# A nanobody against archaeal ribosomal protein L15e, swap by swap

A tryptophan sat on a helix of our target, with an isoleucine beside it and a glutamate on a nearby strand. The target was the archaeal 50S ribosomal protein L15e, and the binder facing that patch was a nanobody. Every structure and binding effect here was computed, and none should be taken as an experimental result.

Target sequence: MSSSNKSKKVSLSKDKQRKQTMRQFAFEWRREPAIIRVEKPTRIDRAKRLGYKAKQGFVVVRARTRRSGARKKRPSSGRRQKAMGVTKIKYNRSYQQVAEGRVAKKYPNMEVLNSYYLWADGKYFWTEVILIDPNHSSVMNDPHVNWISKT

Starting nanobody: QLQLVESGGGLVQAGGSLRLSCTASGFSNRMGWFRQGPGKEREFVASISWNGRRTYYADSVKGRFTISRDNAKNTLYLQMNSLKSEDTAVYYCAAGDSPALRRLFEPEKYIYWGKGTRVTVSS

Folding the sequences together gives this model.
């Protein structure tokens, strides 16, 4: 939203609608592979602010990461304490950073340009990762991103 | 927690060469070299992707410095040729928290740092 503070009430209504839409999408995203290439960014304005351009050489990937709390519901051995789980969770890597790393490994010929938060529920955290192909001519000829092609 | 230890700094005459090494306890992240000259802010020197396929250099060192990594040895290298007095600095090995390119030039975006190794280039 680029308007002034006077649109606050309108922003709250649109925020409620956006959350409702995301809950509907998350119902479908829970059934998708953990890493899936998508045709278009779900949040195109956010993607563009982060460097995405709707042209050849740019790829968007949706990545699902299981939240630590969802995997720590109860050990099958029945002995792990909740206090111990906090220590393991402090690897200082956000769910978004984990998603970027996993996507980078799946697409080794591309660079991770940026990523953004998409949605989270009690079990999963969704990130859309923006990839760029440094060998594509449309990237090599674009003065904003051609530095990525120089190696 | 990733630990980084630099080595290879020293005194060298202008036009000379030096090779810096950085031993890491693990490699899964974008790594790079930064340097800090006397009275200056820490500045970007070079960066390398997790798999070694892409490298990036500051304009001031391009063509003279070469970054590389050997994942089997958990070691990052910086080969510095044609050294100039302006290259005098403490050189730091750094690792990012993800492979992303966003703001790779800014030292505050790197979480893991070595203690540095001093390079002095005399005229």
């Amino acid at each position: 939203m680029s308007s002034s503070n006077k649109s606050k009430k309108v922003s709250l209504s649109k925020d409620k609608q956006r959350k409702q839409t995301m809950r509907q999408f998350a119902f479908e995203w829970r059934r998708e592979p953990a890493i899936i290439r998508v045709e278009k960014p779900t949040r195109i304005d956010r993607a563009k602010r982060l460097g995405y351009k709707a042209k050849q050489g740019f790829v968007v990937v949706r990545a699902r990461t299981r939240r630590s709390g969802a995997r720590k519901k109860r050990p099958s051995s029945g002995r792990r304490q909740k206090a111990m789980g906090v220590t393991k969770i402090k690897y200082n890597r956000s769910y978004q950073q984990v998603a970027e790393g996993r996507v980078a490994k799946k697409y080794p010929n591309m660079e991770v340009l940026n990523s953004y938060y998409l949605w989270a529920d009690g079990k999963y955290f969704w990130t859309e990762v923006i990839l760029i192909d440094p060998n594509h001519s449309s990237v090599m000829n674009d003065p904003h991103v051609n530095w990525i092609s120089k190696t | 927690q990733l630990q980084l230890v630099e080595s290879g700094g020293g005194l060298v005459q202008a036009g000379g060469s030096l090779r810096l090494s950085c031993t890491a306890s693990g490699f899964s992240n974008r790594m790079g070299w930064f340097r800090q000259g006397p009275g200056k802010e820490r500045e970007f020197v070079a960066s390398i992707s997790w798999n070694g396929r892409r490298t990036y250099y500051a304009d001031s060192v391009k063509g003279r410095f070469t970054i590389s990594r050997d994942n089997a040895k958990n070691t990052l290298y910086l080969q510095m040729n044609s050294l100039k007095s302006e290259d005098t600095a403490v050189y730091y090995c750094a690792a990012g928290d993800s492979p992303a390119l966003r703001r790779l030039f800014e030292p505050e975006k790197y979480i893991y740092w070595g203690k540095g190794t001093r390079v002095t280039v005399s005229s």

Numbering ran sequentially along each chain, without an antibody scheme. Each variant was built from, and compared with, the best design so far, which we called the incumbent.

## S49G and L101R

For S49G with L101R, the predicted binding was greatly weakened relative to the starting design. The binder's L101 had rested against target E111, W147 and I148 and made a backbone hydrogen bond with V112, while binder S49 only grazed target E111. The variant could not be placed reliably. A charge among those greasy side chains was a plausible cause, although glycine might also have loosened the nanobody.

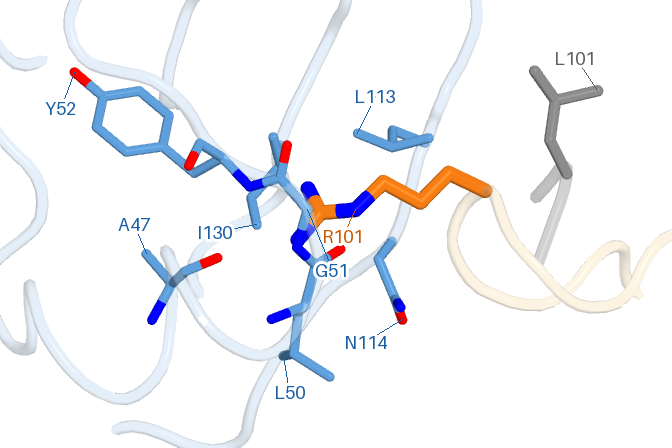
L101R laid onto the earlier design's pose, with the old side chain gray, the new one orange, and target residues including Y52, L113 and N114 blue. In every panel, a dashed line is a polar contact in that particular model; the text goes by what most predictions agree on, which may be fewer bonds.

## T55N and P99R

The binder bearing T55N and P99R was predicted to stick less well than the incumbent. Its P99 had nestled against target E100, G101, A104 and V112, whereas its T55 merely brushed target K150 and T151. No trustworthy pose emerged, so we could only infer that a long arginine fitted poorly where a compact ring had been.

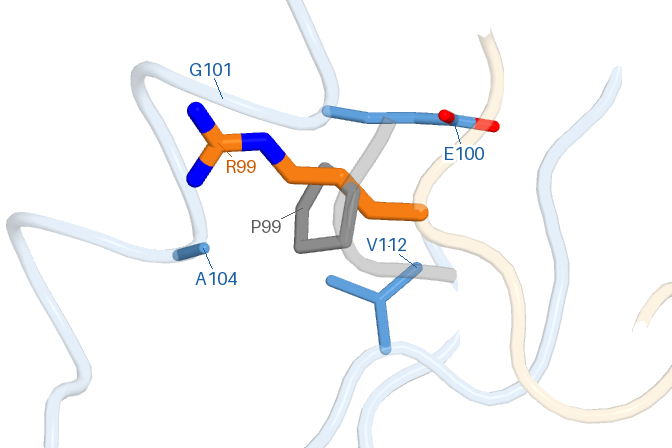
P99R beside target E100, G101, A104 and V112.

## Y56K and R102M

The computed consequence of Y56K and R102M was much weaker binding. Binder Y56 had lain against target W147 and I148, hydrogen-bonding to E111 and the I148 backbone, and binder R102 had leaned on target N114. The new arrangement was uncertain. Lysine might in principle pair with a glutamate, but it probably could not replace tyrosine's broad face.

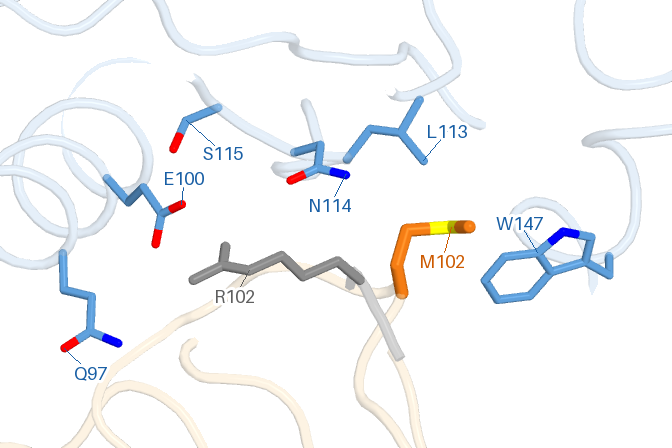
R102M with target residues including L113, N114 and W147.

## A100W and L101Y

Given A100W and L101Y, the model expected sharply diminished binding. Binder A100 had only skimmed target E100, V112 and L113, next door to the leucine that reached target W147 and I148. Two large rings may have overcrowded this stretch, but there was no dependable pose in which to check.

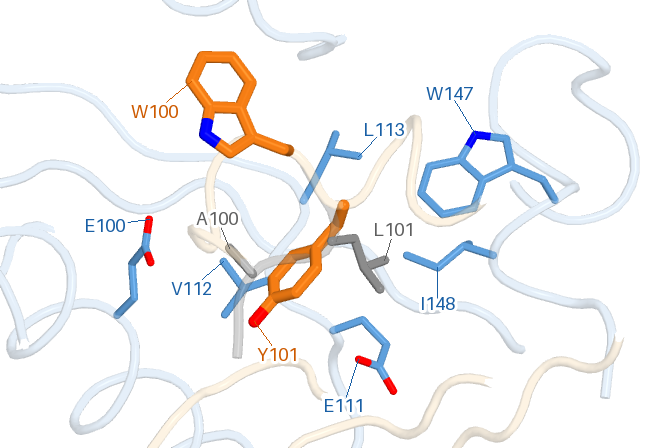
A100W and L101Y with target residues including E111, V112, W147 and I148.

## R102K and L104Y

For R102K with L104Y, the model's call was essentially unchanged binding. Binder K102 kept only a glancing contact with target N114, while binder Y104 stayed against target W147 and added a hydrogen bond to its backbone. Among other shifts, target E111 lost its salt bridge to binder R30 and its hydrogen bond to binder Y56. Gains and losses may have cancelled, and the starting design stayed on.

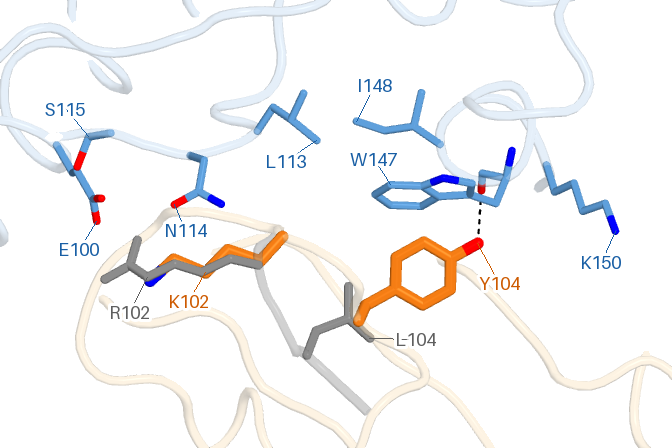
R102K and L104Y with target residues including N114, W147 and K150.

## T55A, D97S and R102E

The binder bearing T55A, D97S and R102E was predicted to stick better, and it became the incumbent. Its E102 still lay against target N114 and added a backbone-to-backbone hydrogen bond with L113. Binder S97 kept a hydrogen bond to target Q97 without the aspartate's packing, and binder A55 remained peripheral. Perhaps the loop sat more snugly along the target strand, but no single swap could claim the credit.

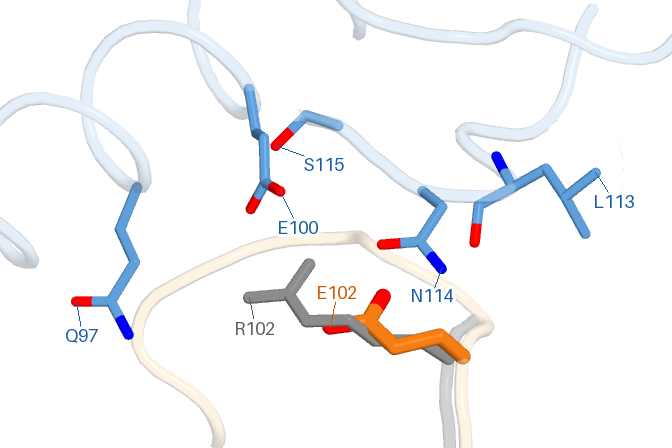
R102E beside target Q97, E100, L113, N114 and S115.

## S49N and L101I

The predicted consequence of S49N and L101I was greatly strengthened binding, and both were carried forward. In the incumbent, binder L101 had met target E111 and I148. Isoleucine also reached target L113 and W147 while preserving the backbone bond to V112. Binder N49, like the serine, hardly touched target E111, and some contacts disappeared, including binder R53's hydrogen bond to target N109. Broader hydrophobic packing was a tempting explanation, but the two swaps had arrived together.

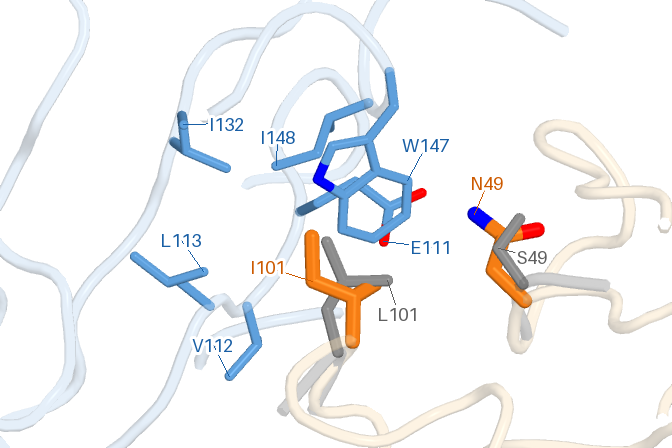
L101I and S49N with target residues including E111, L113, W147 and I148.

## R54P, A100V and L104V

Given R54P, A100V and L104V, the model expected severely diminished binding. Binder R54 had stretched across target E111 and P134 and hydrogen-bonded to N135. Binder L104 had rested on target W147, while binder A100 made only faint contacts. Proline could have removed that reach and bent the loop, though without a convincing pose the valines remained suspects too.

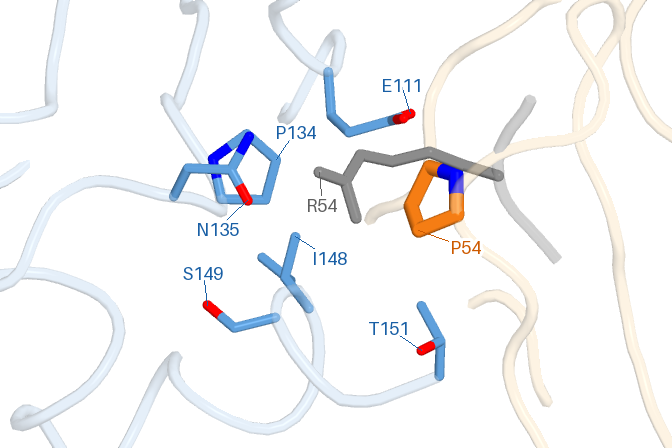
R54P with target residues including E111, P134 and N135.

## S97D and I101L

For S97D with I101L, the model's call was improved binding, so these two returns to starting residues entered the incumbent. Binder D97 lost the hydrogen bond to target Q97, binder L101 gave up packing against target L113 and W147, and binder R53 regained its bond to target N109. Those contacts did not readily explain the gain. They also left us wary of crediting isoleucine earlier, since a design that kept N49 without it now ranked higher.

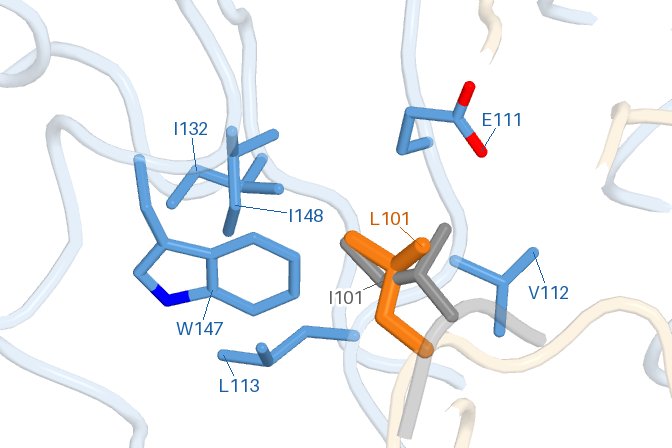
I101L with target residues including V112, L113, W147 and I148.

## R53M and D97N

The binder bearing R53M and D97N was predicted to stick about as well as the incumbent, which kept its place. Binder M53 lost the hydrogen bond to target N109 and found no lasting partner, while binder N97 settled against target R93. That hydrogen bond thus seemed dispensable, or at least replaceable.

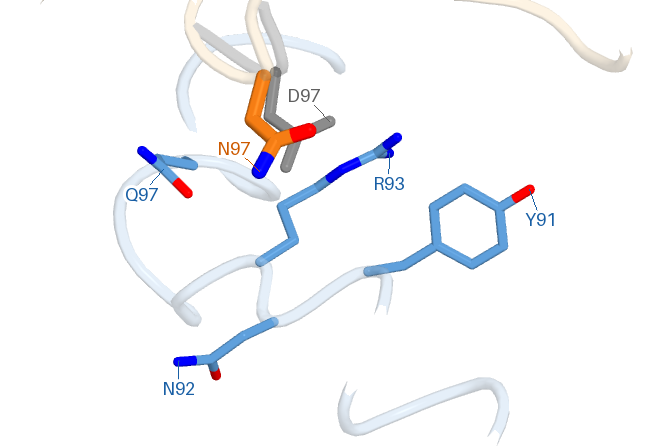
D97N beside target Y91, N92, R93 and Q97.

## S98D and F105N

The modelled consequence of S98D and F105N was far weaker binding. Binder S98 had touched target Q97 and hydrogen-bonded to E100, and binder F105 had lain against target W147. No reliable complex emerged, but chemistry offered two explanations: aspartate could repel the target glutamate, and asparagine could deprive the tryptophan of an aromatic partner.

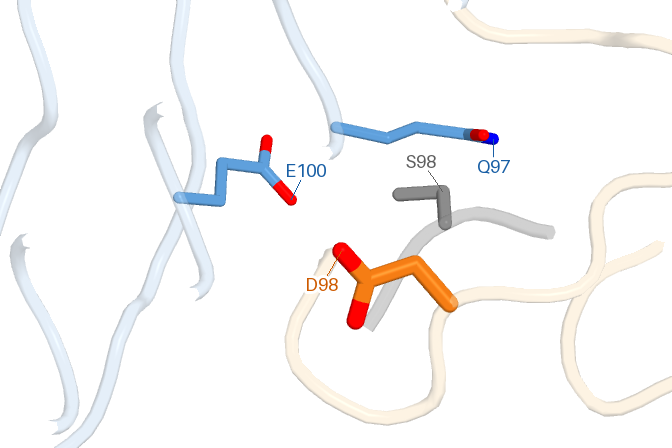
S98D beside target Q97 and E100.

## F27Y and R54T

Given F27Y and R54T, the model expected greatly diminished binding. Binder Y27 met target K105 just as phenylalanine had. Binder T54 held on to target E111, even adding a hydrogen bond, but lost the arginine's contacts with P134, N135 and the S149 backbone. Binder L104 also came away from target W147. Threonine's short reach looked the likelier cause.

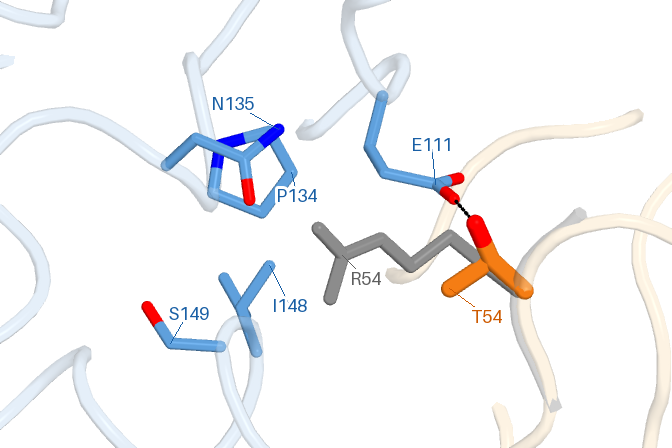
R54T beside target E111, P134, N135, I148 and S149.

## R53N and P99L

For R53N with P99L, the computed verdict was much weaker binding. Binder L99 kept target V112 and made a backbone hydrogen bond to E100, but lost the proline's packing against the target helix at E100, G101 and A104. Binder N53 no longer bonded to target N109. Elsewhere, new bonds formed to target L113 and N114, while others to E111 and N135 broke. Losing the rigid proline may have shifted the whole fit.

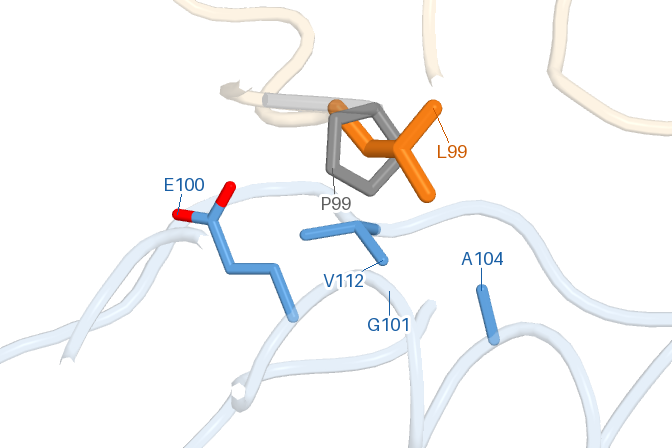
P99L beside target E100, G101, A104 and V112.

## R54Y and Y56W

The binder bearing R54Y and Y56W was predicted to hold about as well as the incumbent, and neither swap was kept. Its Y54 preserved contacts with target E111, P134 and N135. Its W56 still covered target E111 and W147, but hydrogen-bonded to the I148 backbone instead of E111. Although binder R30 lost its salt bridge, large aromatics seemed workable at both positions.

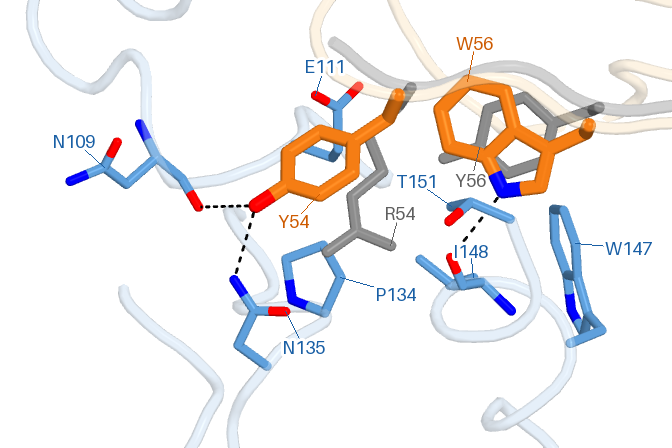
R54Y and Y56W with target residues including E111, P134, N135 and W147.

## R54F and I111D

The predicted consequence of R54F and I111D was roughly preserved binding, so the incumbent stood. Binder F54 gave up the arginine's hydrogen bonds but spread across target N109, M110, E111 and P134. Binder position 111 had no stable contact before or after. This suggested that size and packing at binder position 54 mattered more than charge.

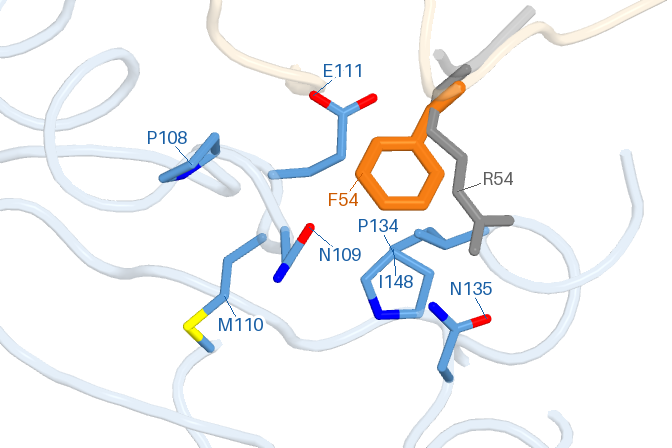
R54F with target residues including N109, M110, E111 and P134.

## Y56R, S98T and F105H

Given Y56R, S98T and F105H, the model expected drastically diminished binding. Binder Y56 and F105 had both pressed against target W147, and binder S98 had bonded to target E100. The variant's placement was unresolved. More polar neighbours probably suited the tryptophan poorly, though threonine's extra methyl group might also have interfered.

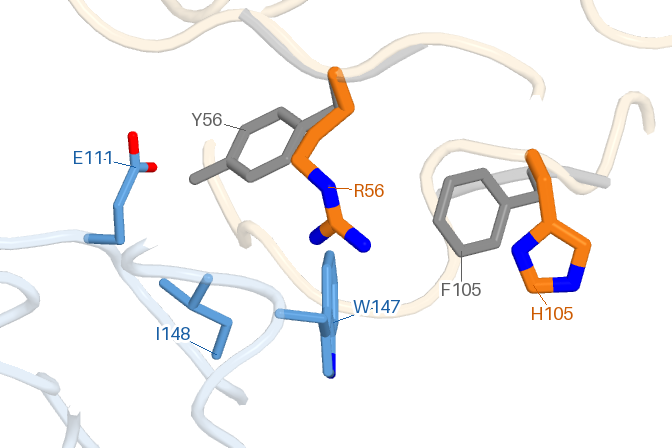
Y56R and F105H laid onto the earlier design's pose, beside target E111, W147 and I148.

## S49N, T55A and R102E together

The best design overall was the incumbent left by S97D and I101L. It differed from the start only by S49N, T55A and R102E, yet its predicted binding was far better. Its interface was modelled with confidence, and there binder N49 hydrogen-bonded to target E111.

Final sequence: QLQLVESGGGLVQAGGSLRLSCTASGFSNRMGWFRQGPGKEREFVASINWNGRRAYYADSVKGRFTISRDNAKNTLYLQMNSLKSEDTAVYYCAAGDSPALERLFEPEKYIYWGKGTRVTVSS

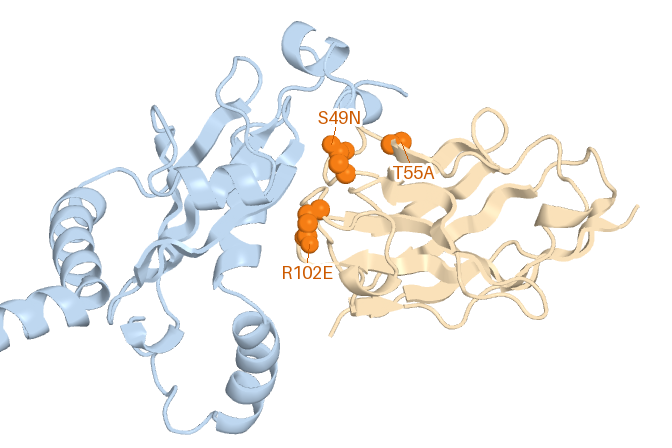
The whole final complex, with the target pale blue, the binder pale orange, and side chains that differ from the start as orange spheres.

So what did this target want? Around its W147 and I148, the predictions favored a hydrophobic cluster from the binder: an aromatic at 56, leucine or isoleucine at 101, leucine or tyrosine at 104, and phenylalanine at 105. In the best design, target E111 drew polar contacts from binder R30, N49 and Y56, while binder L101 and E102 paired their backbones with the target strand.

The predictions also favored a binder side chain at 54 large enough to reach target P134, whether arginine, tyrosine or phenylalanine, and the compact binder pair S98 and P99 against the helix carrying target E100. Binder positions 53 and 97 appeared more forgiving.

Because swaps always came in groups, the warnings remained inferences. On the binder, the predictions argued against positive charge at 56 or 101, bulky rings at 100 and 101, short side chains at 54, replacing the proline at 99, and altering S98 while making 105 polar.